# Shaping a nanobody against FliW

A phenylalanine near the C-terminus of FliW, a bacterial flagellar assembly factor, offers a binder a broad, oily ring on a loop. Our starting nanobody gathers hydrophobic side chains from two of its binding loops, CDR1 and CDR3, around that ring, while CDR2 meets an acidic loop nearby.

The target sequence: MKINTLQFGKLEYDENQIVKFPEGILGFEELKEYLLIKTDNELFYWLTSVDNPNVAFPLIGIRLIDSEFLEKPDSEAFGIVKLDKDPLNITVNLKAPVYINQEIKEGFQTVLDEDKYPVSYQLFKED

The starting nanobody: QVQLVESGGGVVQPGRSLRLSCAASGFRIRLFNMGWYRQAPGKQRELVARITPLGSKTNYADSVKGRFTISRDNSKNTMYLQMNSLKPEDTAVYYCAADGLLDPDNEVVYWGQGTQVTVSS

The two are predicted to dock like this:
């Protein structure tokens, strides 16, 4: 199978690499199938829609930010990254994590009830 | 403000060693690819060495493989370049760089001011 991505150009993939989101992602609920592509950096991923490759979400594992963040069994929690040309303005949505189980190739997004986790966590601001 | 400050440059004889340091302030390097670039007079700036955030991958220019070693200490917010068996052709200004987070174009985001390395008899 082949896909044209904005970030990587043409990619080949097997059907077993597709991560299914039965309820989709907020704002893009019709898009149910994604590829999880690890970046050269090795800490960041692109979650790219198979049906609409112009829709892609940069992801980072939330435990890199908060090592005590609760994950689900067999699933890693990711925050969607909001890119900016100035890295100090890059933020991560910790309020609405994306959970991915790579063993069964399924994921979902949920909105946390707690006030602790901001929508726009500044990823590179010095503590 | 964001700063990358190089140190450890100097004048040395061929065959000797130098260790460069790059201290970062205003941001944490722990999520960046980091790199060393160099520019000799009349030449274009070139990548010397690059290292991923956790140090799991390194890349070197062919001209320095086996002689130079890049490393990082994220807890000290500092990157290093160990330069062994120095040659006159290693003479250049050496720049510290933080570059491409998400690989869309691998552009350098922050540059240091540079430190001079001169290898001469």
């Amino acid at each position: 199978m082949k896909i044209n991505t904005l970030q990587f150009g043409k990619l080949e993939y097997d059907e077993n690499q597709i991560v299914k989101f039965p309820e989709g992602i907020l704002g893009f609920e019709e898009l149910k199938e994604y590829l999880l592509i690890k970046t050269d950096n090795e800490l960041f991923y692109w979650l790219t829609s198979v049906d609409n490759p112009n829709v892609a979400f940069p992801l980072i594992g939330i435990r890199l930010i908060d090592s005590e963040f609760l994950e689900k069994p067999d699933s890693e929690a990711f925050g969607i990254v909001k890119l900016d040309k100035d890295p100090l303005n890059i933020t991560v949505n910790l309020k609405a994590p994306v959970y991915i189980n790579q063993e069964i190739k399924e994921g979902f997004q949920t909105v946390l009830d707690e006030d602790k986790y901001p929508v726009s966590y500044q990823l590179f601001k010095e503590d | 403000q964001v700063q990358l400050v190089e140190s450890g440059g100097g004048v040395v004889q061929p065959g000797r060693s130098l260790r460069l340091s790059c201290a970062a302030s205003g941001f944490r390097i722990r999520l960046f690819n980091m790199g060393w670039y160099r520019q000799a007079p009349g030449k274009q700036r070139e990548l010397v060495a690059r290292i991923t955030p956790l140090g799991s991958k390194t890349n070197y220019a062919d001209s320095v493989k086996g002689r130079f070693t890049i490393s990082r200490d994220n807890s000290k917010n500092t990157m290093y370049l160990q330069m062994n068996s120095l040659k006159p052709e290693d003479t250049a200004v050496y720049y510290c760089a933080a570059d491409g987070l998400l690989d869309p174009d691998n552009e350098v985001v922050y540059w240091g001011q540079g430190t001079q390395v001169t290898v001469s008899s």

All structures and outcomes here are computed predictions, and none has been tested by experiment. Each mutant is compared with the parent sequence, meaning the best design so far, and only an improvement is carried forward. Numbering runs sequentially along each chain, without an antibody scheme, which makes that target phenylalanine F124.

## R30N

Binder R30, in CDR1, only grazes target L43. Computed against the parent sequence, R30N is flat for binding. Asparagine grazes the same leucine, suggesting that the long, charged side chain contributes little at this stage.

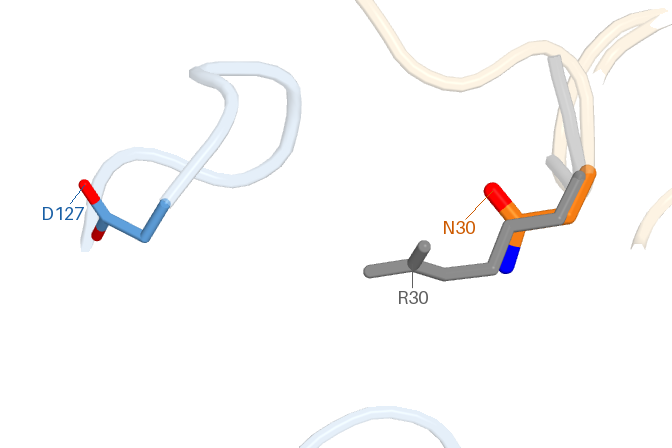
R30N near target D127, with the old side chain gray, the new one orange and the target blue. Only one of the repeated predictions is pictured each time, with dashes for its possible hydrogen bonds; the discussion ignores those that don't recur across predictions.

## R30H + L31S

This mutant changes R30 together with its neighbor L31, which rests against target I60, L123 and F124 and hydrogen-bonds to N41 through its backbone. Predicted binding deteriorates, and no reliable pose emerges. Since position 30 tolerates asparagine, the likelier cause is trading leucine for small, polar serine, though the pair leaves that open.

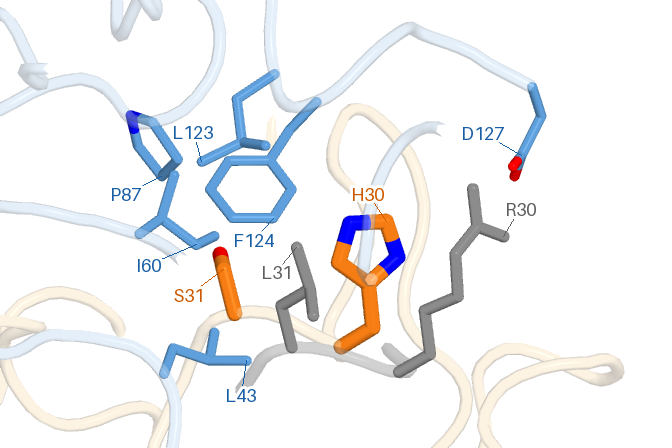
R30H + L31S with target L43, I60, P87, L123, F124 and D127.

## T52H + L102Y

T52 in CDR2 brushes target D40 and N41. L102 in CDR3 nestles among target F44, W46, P58 and L83, its backbone bonded to W46. According to the prediction, the pair makes the binder worse at holding the target. Its placement becomes uncertain. Either new ring could be too bulky for its site.

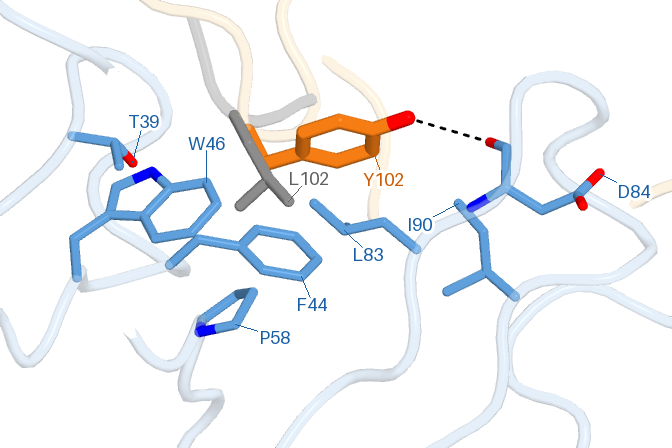
L102Y among target residues including F44, W46, P58 and L83.

## F32P + T52R

F32 in CDR1 lies against target P87 and F124, while T52 skims the acidic loop. With F32P + T52R, the modelled binder appears to bind less tightly, and it finds no clear pose. Proline removes an aromatic surface and constrains the backbone, but the long arginine could also be responsible.

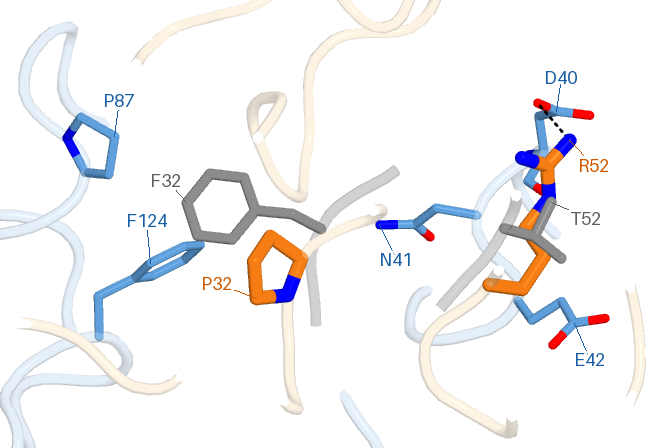
F32P + T52R with target D40, N41, E42, P87 and F124.

## F27N + K57T

F27 in CDR1 makes glancing contact with target L88, F124 and E126. K57 in CDR2 forms salt bridges with target D40 and E42. The computed effect of changing both is positive for binding, and this mutant becomes the parent sequence.

N27 settles against E126, while T57 only brushes E42. Binder R28 gains contact with target Y121 and F124, including a hydrogen bond to Y121. Binder V2 loses L88, and G26 its bond to E126. A better-seated CDR1 may outweigh the lost salt bridges, though neither change is tested alone.

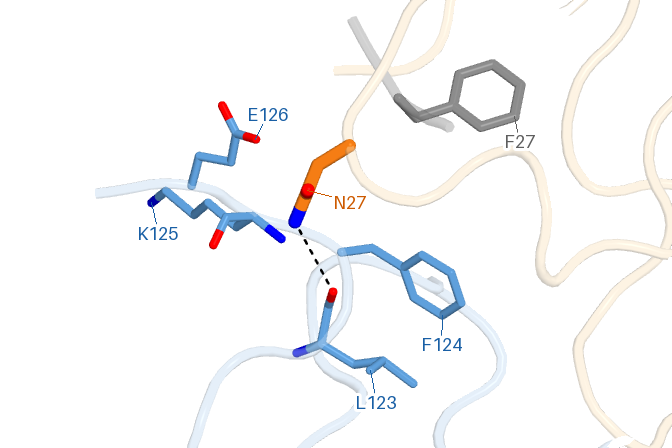
F27N beside target L123, F124, K125 and E126, with the old binder laid onto the new pose.

## Y110N

Y110 in CDR3 leans on target P87. For the Y110N mutant, predicted binding deteriorates sharply, leaving no dependable pose. Aromatic rings pack well against proline, and a short polar amide probably cannot replace that surface.

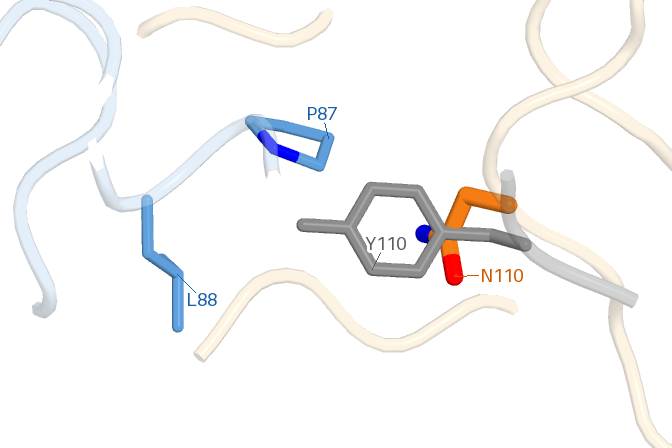
Y110N beside target P87 and L88.

## L102M

In the current parent sequence, binder L102 touches target T39, F44, W46 and L83. According to the prediction, L102M leaves the binder no better or worse at holding the target. Methionine exchanges T39 for P58 and keeps the rest, so this pocket seems to accept another flexible hydrophobe of similar size. Leucine stays.

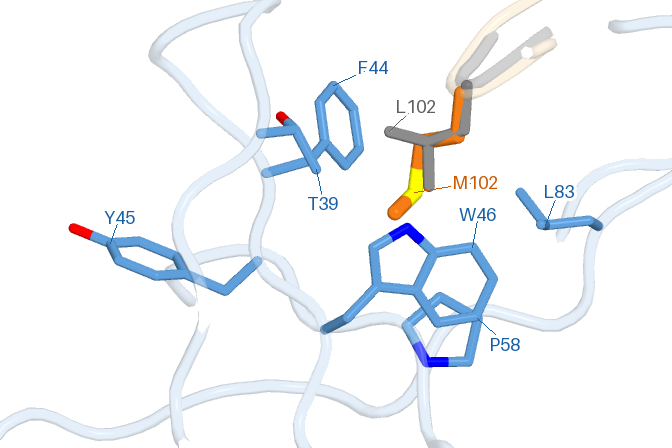
L102M with target T39, F44, Y45, W46, P58 and L83.

## F32Y

This change adds a hydroxyl to the binder ring that touches target P87 and F124. With F32Y, the modelled binder appears to bind far less tightly. There is no trustworthy pose to inspect, but the hydroxyl may lack room or a hydrogen-bond partner. Together with the proline mutant, this suggests a preference for a plain nonpolar ring.

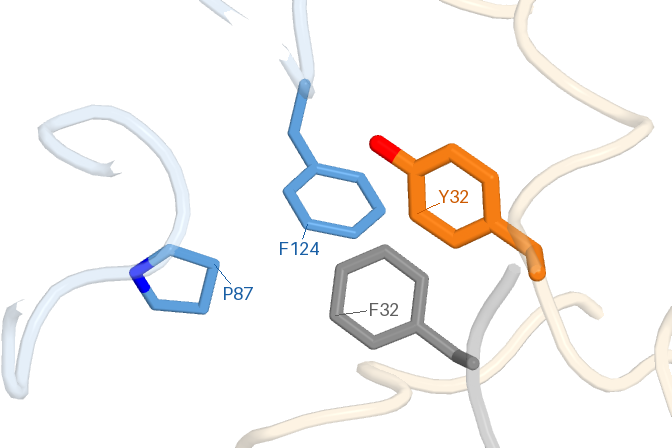
F32Y with target P87 and F124.

## L31D + N33H

Binder L31 contacts target L123 and F124, and both its backbone and nearby N33 hydrogen-bond to target N41. Computed against the parent sequence, the pair is strongly negative for binding, and the pose is unresolved. Burying aspartate's charge in an oily patch is a plausible cause, although histidine may also crowd N41.

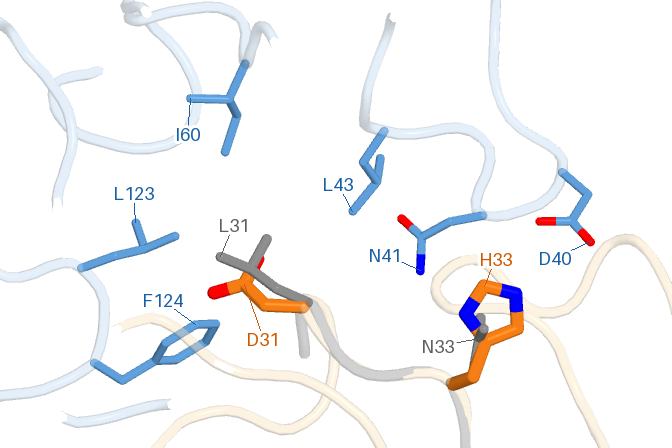
L31D + N33H laid onto the earlier design's pose, with target D40, N41, L43, I60, L123 and F124.

## N27F + L101I

Binder N27 lies against target E126, and L101 in CDR3 against F44, I90 and F124. For this mutant, binding is expected to deteriorate.

The restored F27 makes only light contact, I101 loses I90, and binder R28 lets go of target Y121 and the L123 backbone. G26 regains its bond to E126. This partly reverses the rearrangement seen with F27N + K57T, hinting that N27 helps position R28, though isoleucine may share the blame.

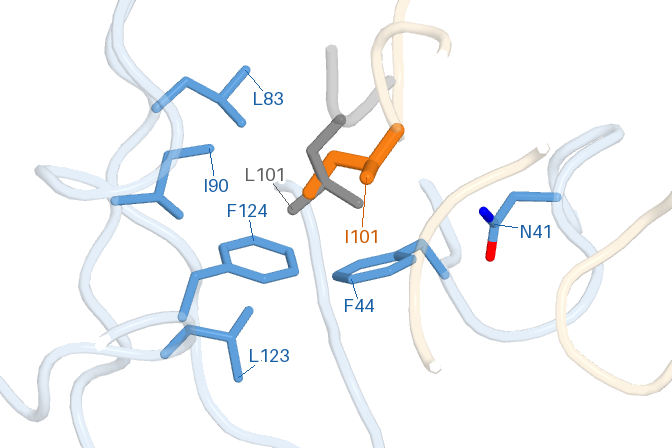
L101I with target N41, F44, L83, I90, L123 and F124.

## G100L + D103G

Neither G100 nor D103, both in CDR3, has a lasting contact with the target. According to the prediction, changing them makes the binder far better at holding it, and both changes enter the parent sequence.

L100 now reaches target F124, while binder L101 withdraws from F44 and F124. The L102 backbone bonds to target W46 again, and binder N27 and R28 add contacts with K125 and I65, respectively. Leucine plausibly fills space beside F124. G103 has no steady contact, but its flexibility could help the loop settle, so the credit belongs to the pair.

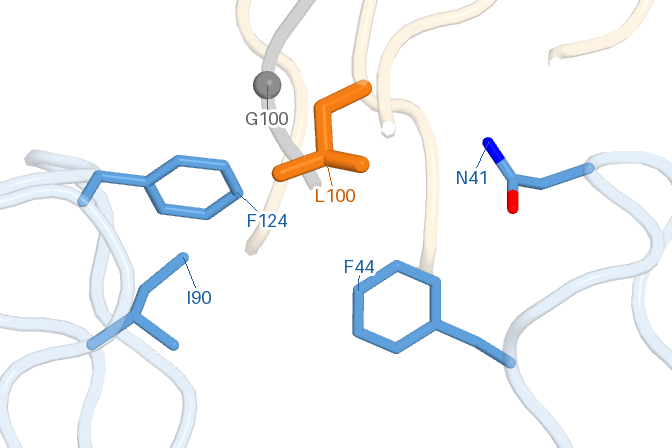
G100L with target N41, F44, I90 and F124.

## G26Y

G26 in CDR1 just reaches target E126. With G26Y, the binder is predicted to bind less tightly. Tyrosine meets F124 and E126 and hydrogen-bonds to the F124 backbone, but binder N27 loses its hold on F124 and K125. The new contacts seem to cost more than they bring.

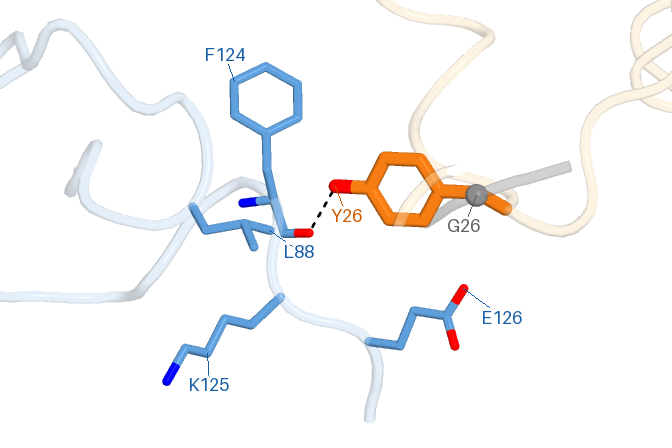
G26Y with target L88, F124, K125 and E126.

## R28W + Y110L

Binder R28 lies along target I65, Y121 and F124, hydrogen-bonding to Y121 and the backbones of I65 and L123. Y110 rests on target P87. The computed effect of replacing both is negative for binding.

L110 still touches P87, but W28 keeps only F124, and binder N27 loses K125 and E126. Tryptophan cannot reproduce arginine's spread of hydrogen bonds, which is the likelier explanation, though Y110L may contribute.

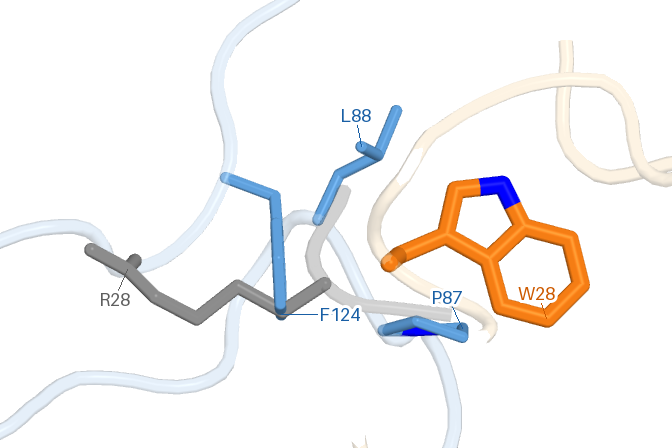
R28W near target P87, L88 and F124, with the old binder laid onto the new pose.

## L31F

Binder L31 still sits against target L123 and F124, with its backbone bonded to N41. For the L31F mutant, predicted binding is essentially unchanged, so leucine stays. The ring keeps those contacts and adds L43, I60 and L64, while binder R28 loses its packing against I65. The patch apparently accepts a larger hydrophobe without rewarding it.

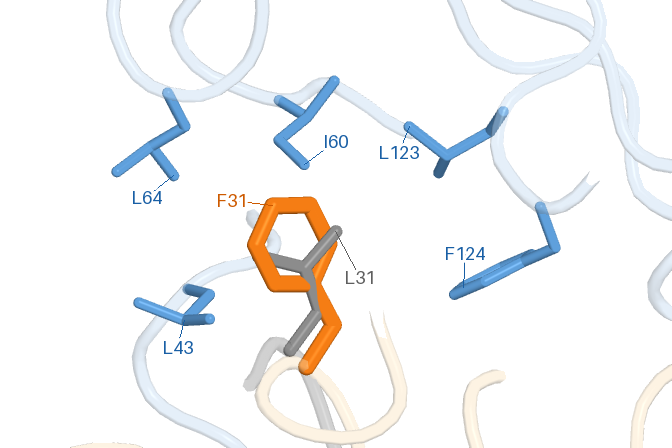
L31F with target L43, I60, L64, L123 and F124.

## L101G

Since the CDR3 rearrangement, binder L101 merely brushes target D40. According to the prediction, L101G makes the binder better at holding the target, and it joins the parent sequence. Glycine only grazes T39 and D40, so the contacts do not explain the gain. Shedding an idle side chain may let the loop relax.

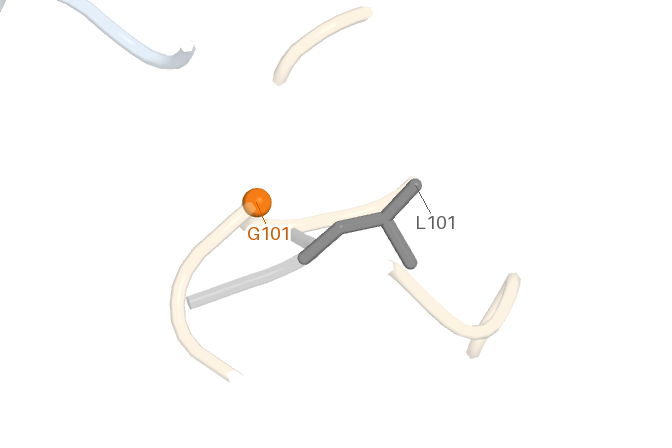
L101G, with no target residue close enough to be drawn.

## L31V + T52V

Binder L31 holds its place on target L123 and F124, and T52 now touches and hydrogen-bonds to target E42. With both changed to valine, the modelled binder appears to bind much less tightly.

V31 keeps F124 and the bond to N41 but trades L123 for L43. V52 has no hydroxyl to offer E42. Binder N27 also slips off F124 and E126, and F32 off P87. The shorter reach at 31, the missing hydrogen bond or both may unsettle the interface.

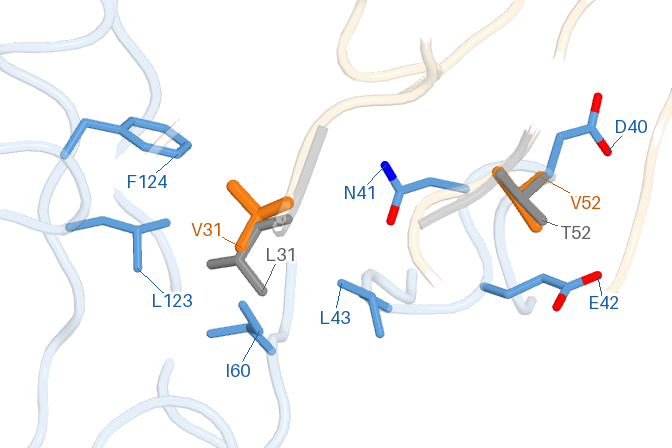
L31V + T52V with target D40, N41, E42, L43, I60, L123 and F124.

## N33V

N33 in CDR1 now makes only faint contact with target D40 and N41. Computed against the parent sequence, N33V is positive for binding and is kept. Valine presses against N41, and binder G101 forms backbone-to-backbone hydrogen bonds with D40 and N41. A compact nonpolar side chain may let these loops draw together.

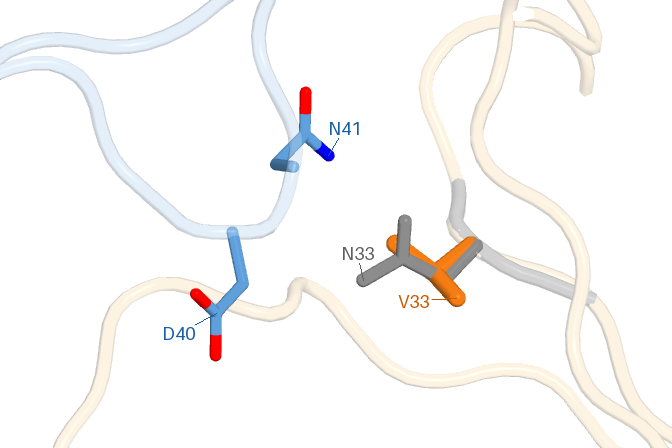
N33V beside target D40 and N41.

## F27N + N33V + K57T + G100L + L101G + D103G

These changes together give the best design overall, with a confidently modelled interface and predicted binding far better than at the start.

Its sequence: QVQLVESGGGVVQPGRSLRLSCAASGNRIRLFVMGWYRQAPGKQRELVARITPLGSTTNYADSVKGRFTISRDNSKNTMYLQMNSLKPEDTAVYYCAADLGLGPDNEVVYWGQGTQVTVSS

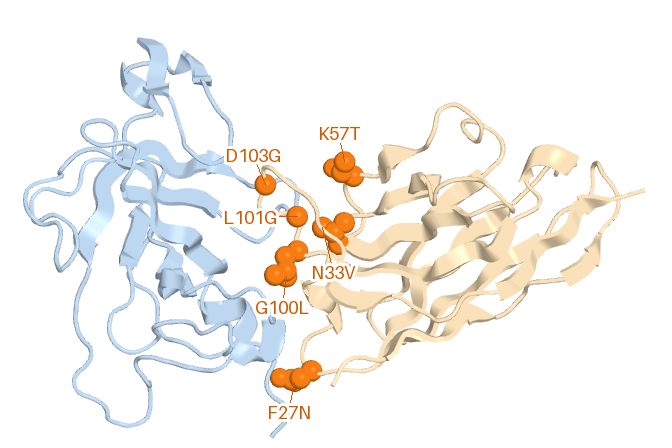
The final complex, with the target pale blue, the binder pale orange and side chains that differ from the start as orange spheres.

## What FliW wants from a binder

The predictions favor a nonpolar cluster around target F124: leucine or phenylalanine at binder position 31, phenylalanine at 32 and leucine at 100, which arrives alongside glycine at 103. Binder Y110 covers target P87, and leucine or methionine at 102 suits the pocket formed by target F44, W46 and L83.

Around that core, they favor well-placed hydrogen bonds. Binder N27 and R28 hold the target's C-terminal stretch, while the hydroxyls of T52, S56 and T57 meet target E42. Valine at 33 and glycine at 101 suit a close approach to target D40 and N41.

The clearest things to avoid are tyrosine at 32 or 26 and asparagine at 110. Paired changes also caution, less directly, against small or polar residues at 31, tyrosine at 102, and replacing R28 or T52. Extra contacts alone do not ensure better predicted binding, so check what each new side chain costs its neighbors.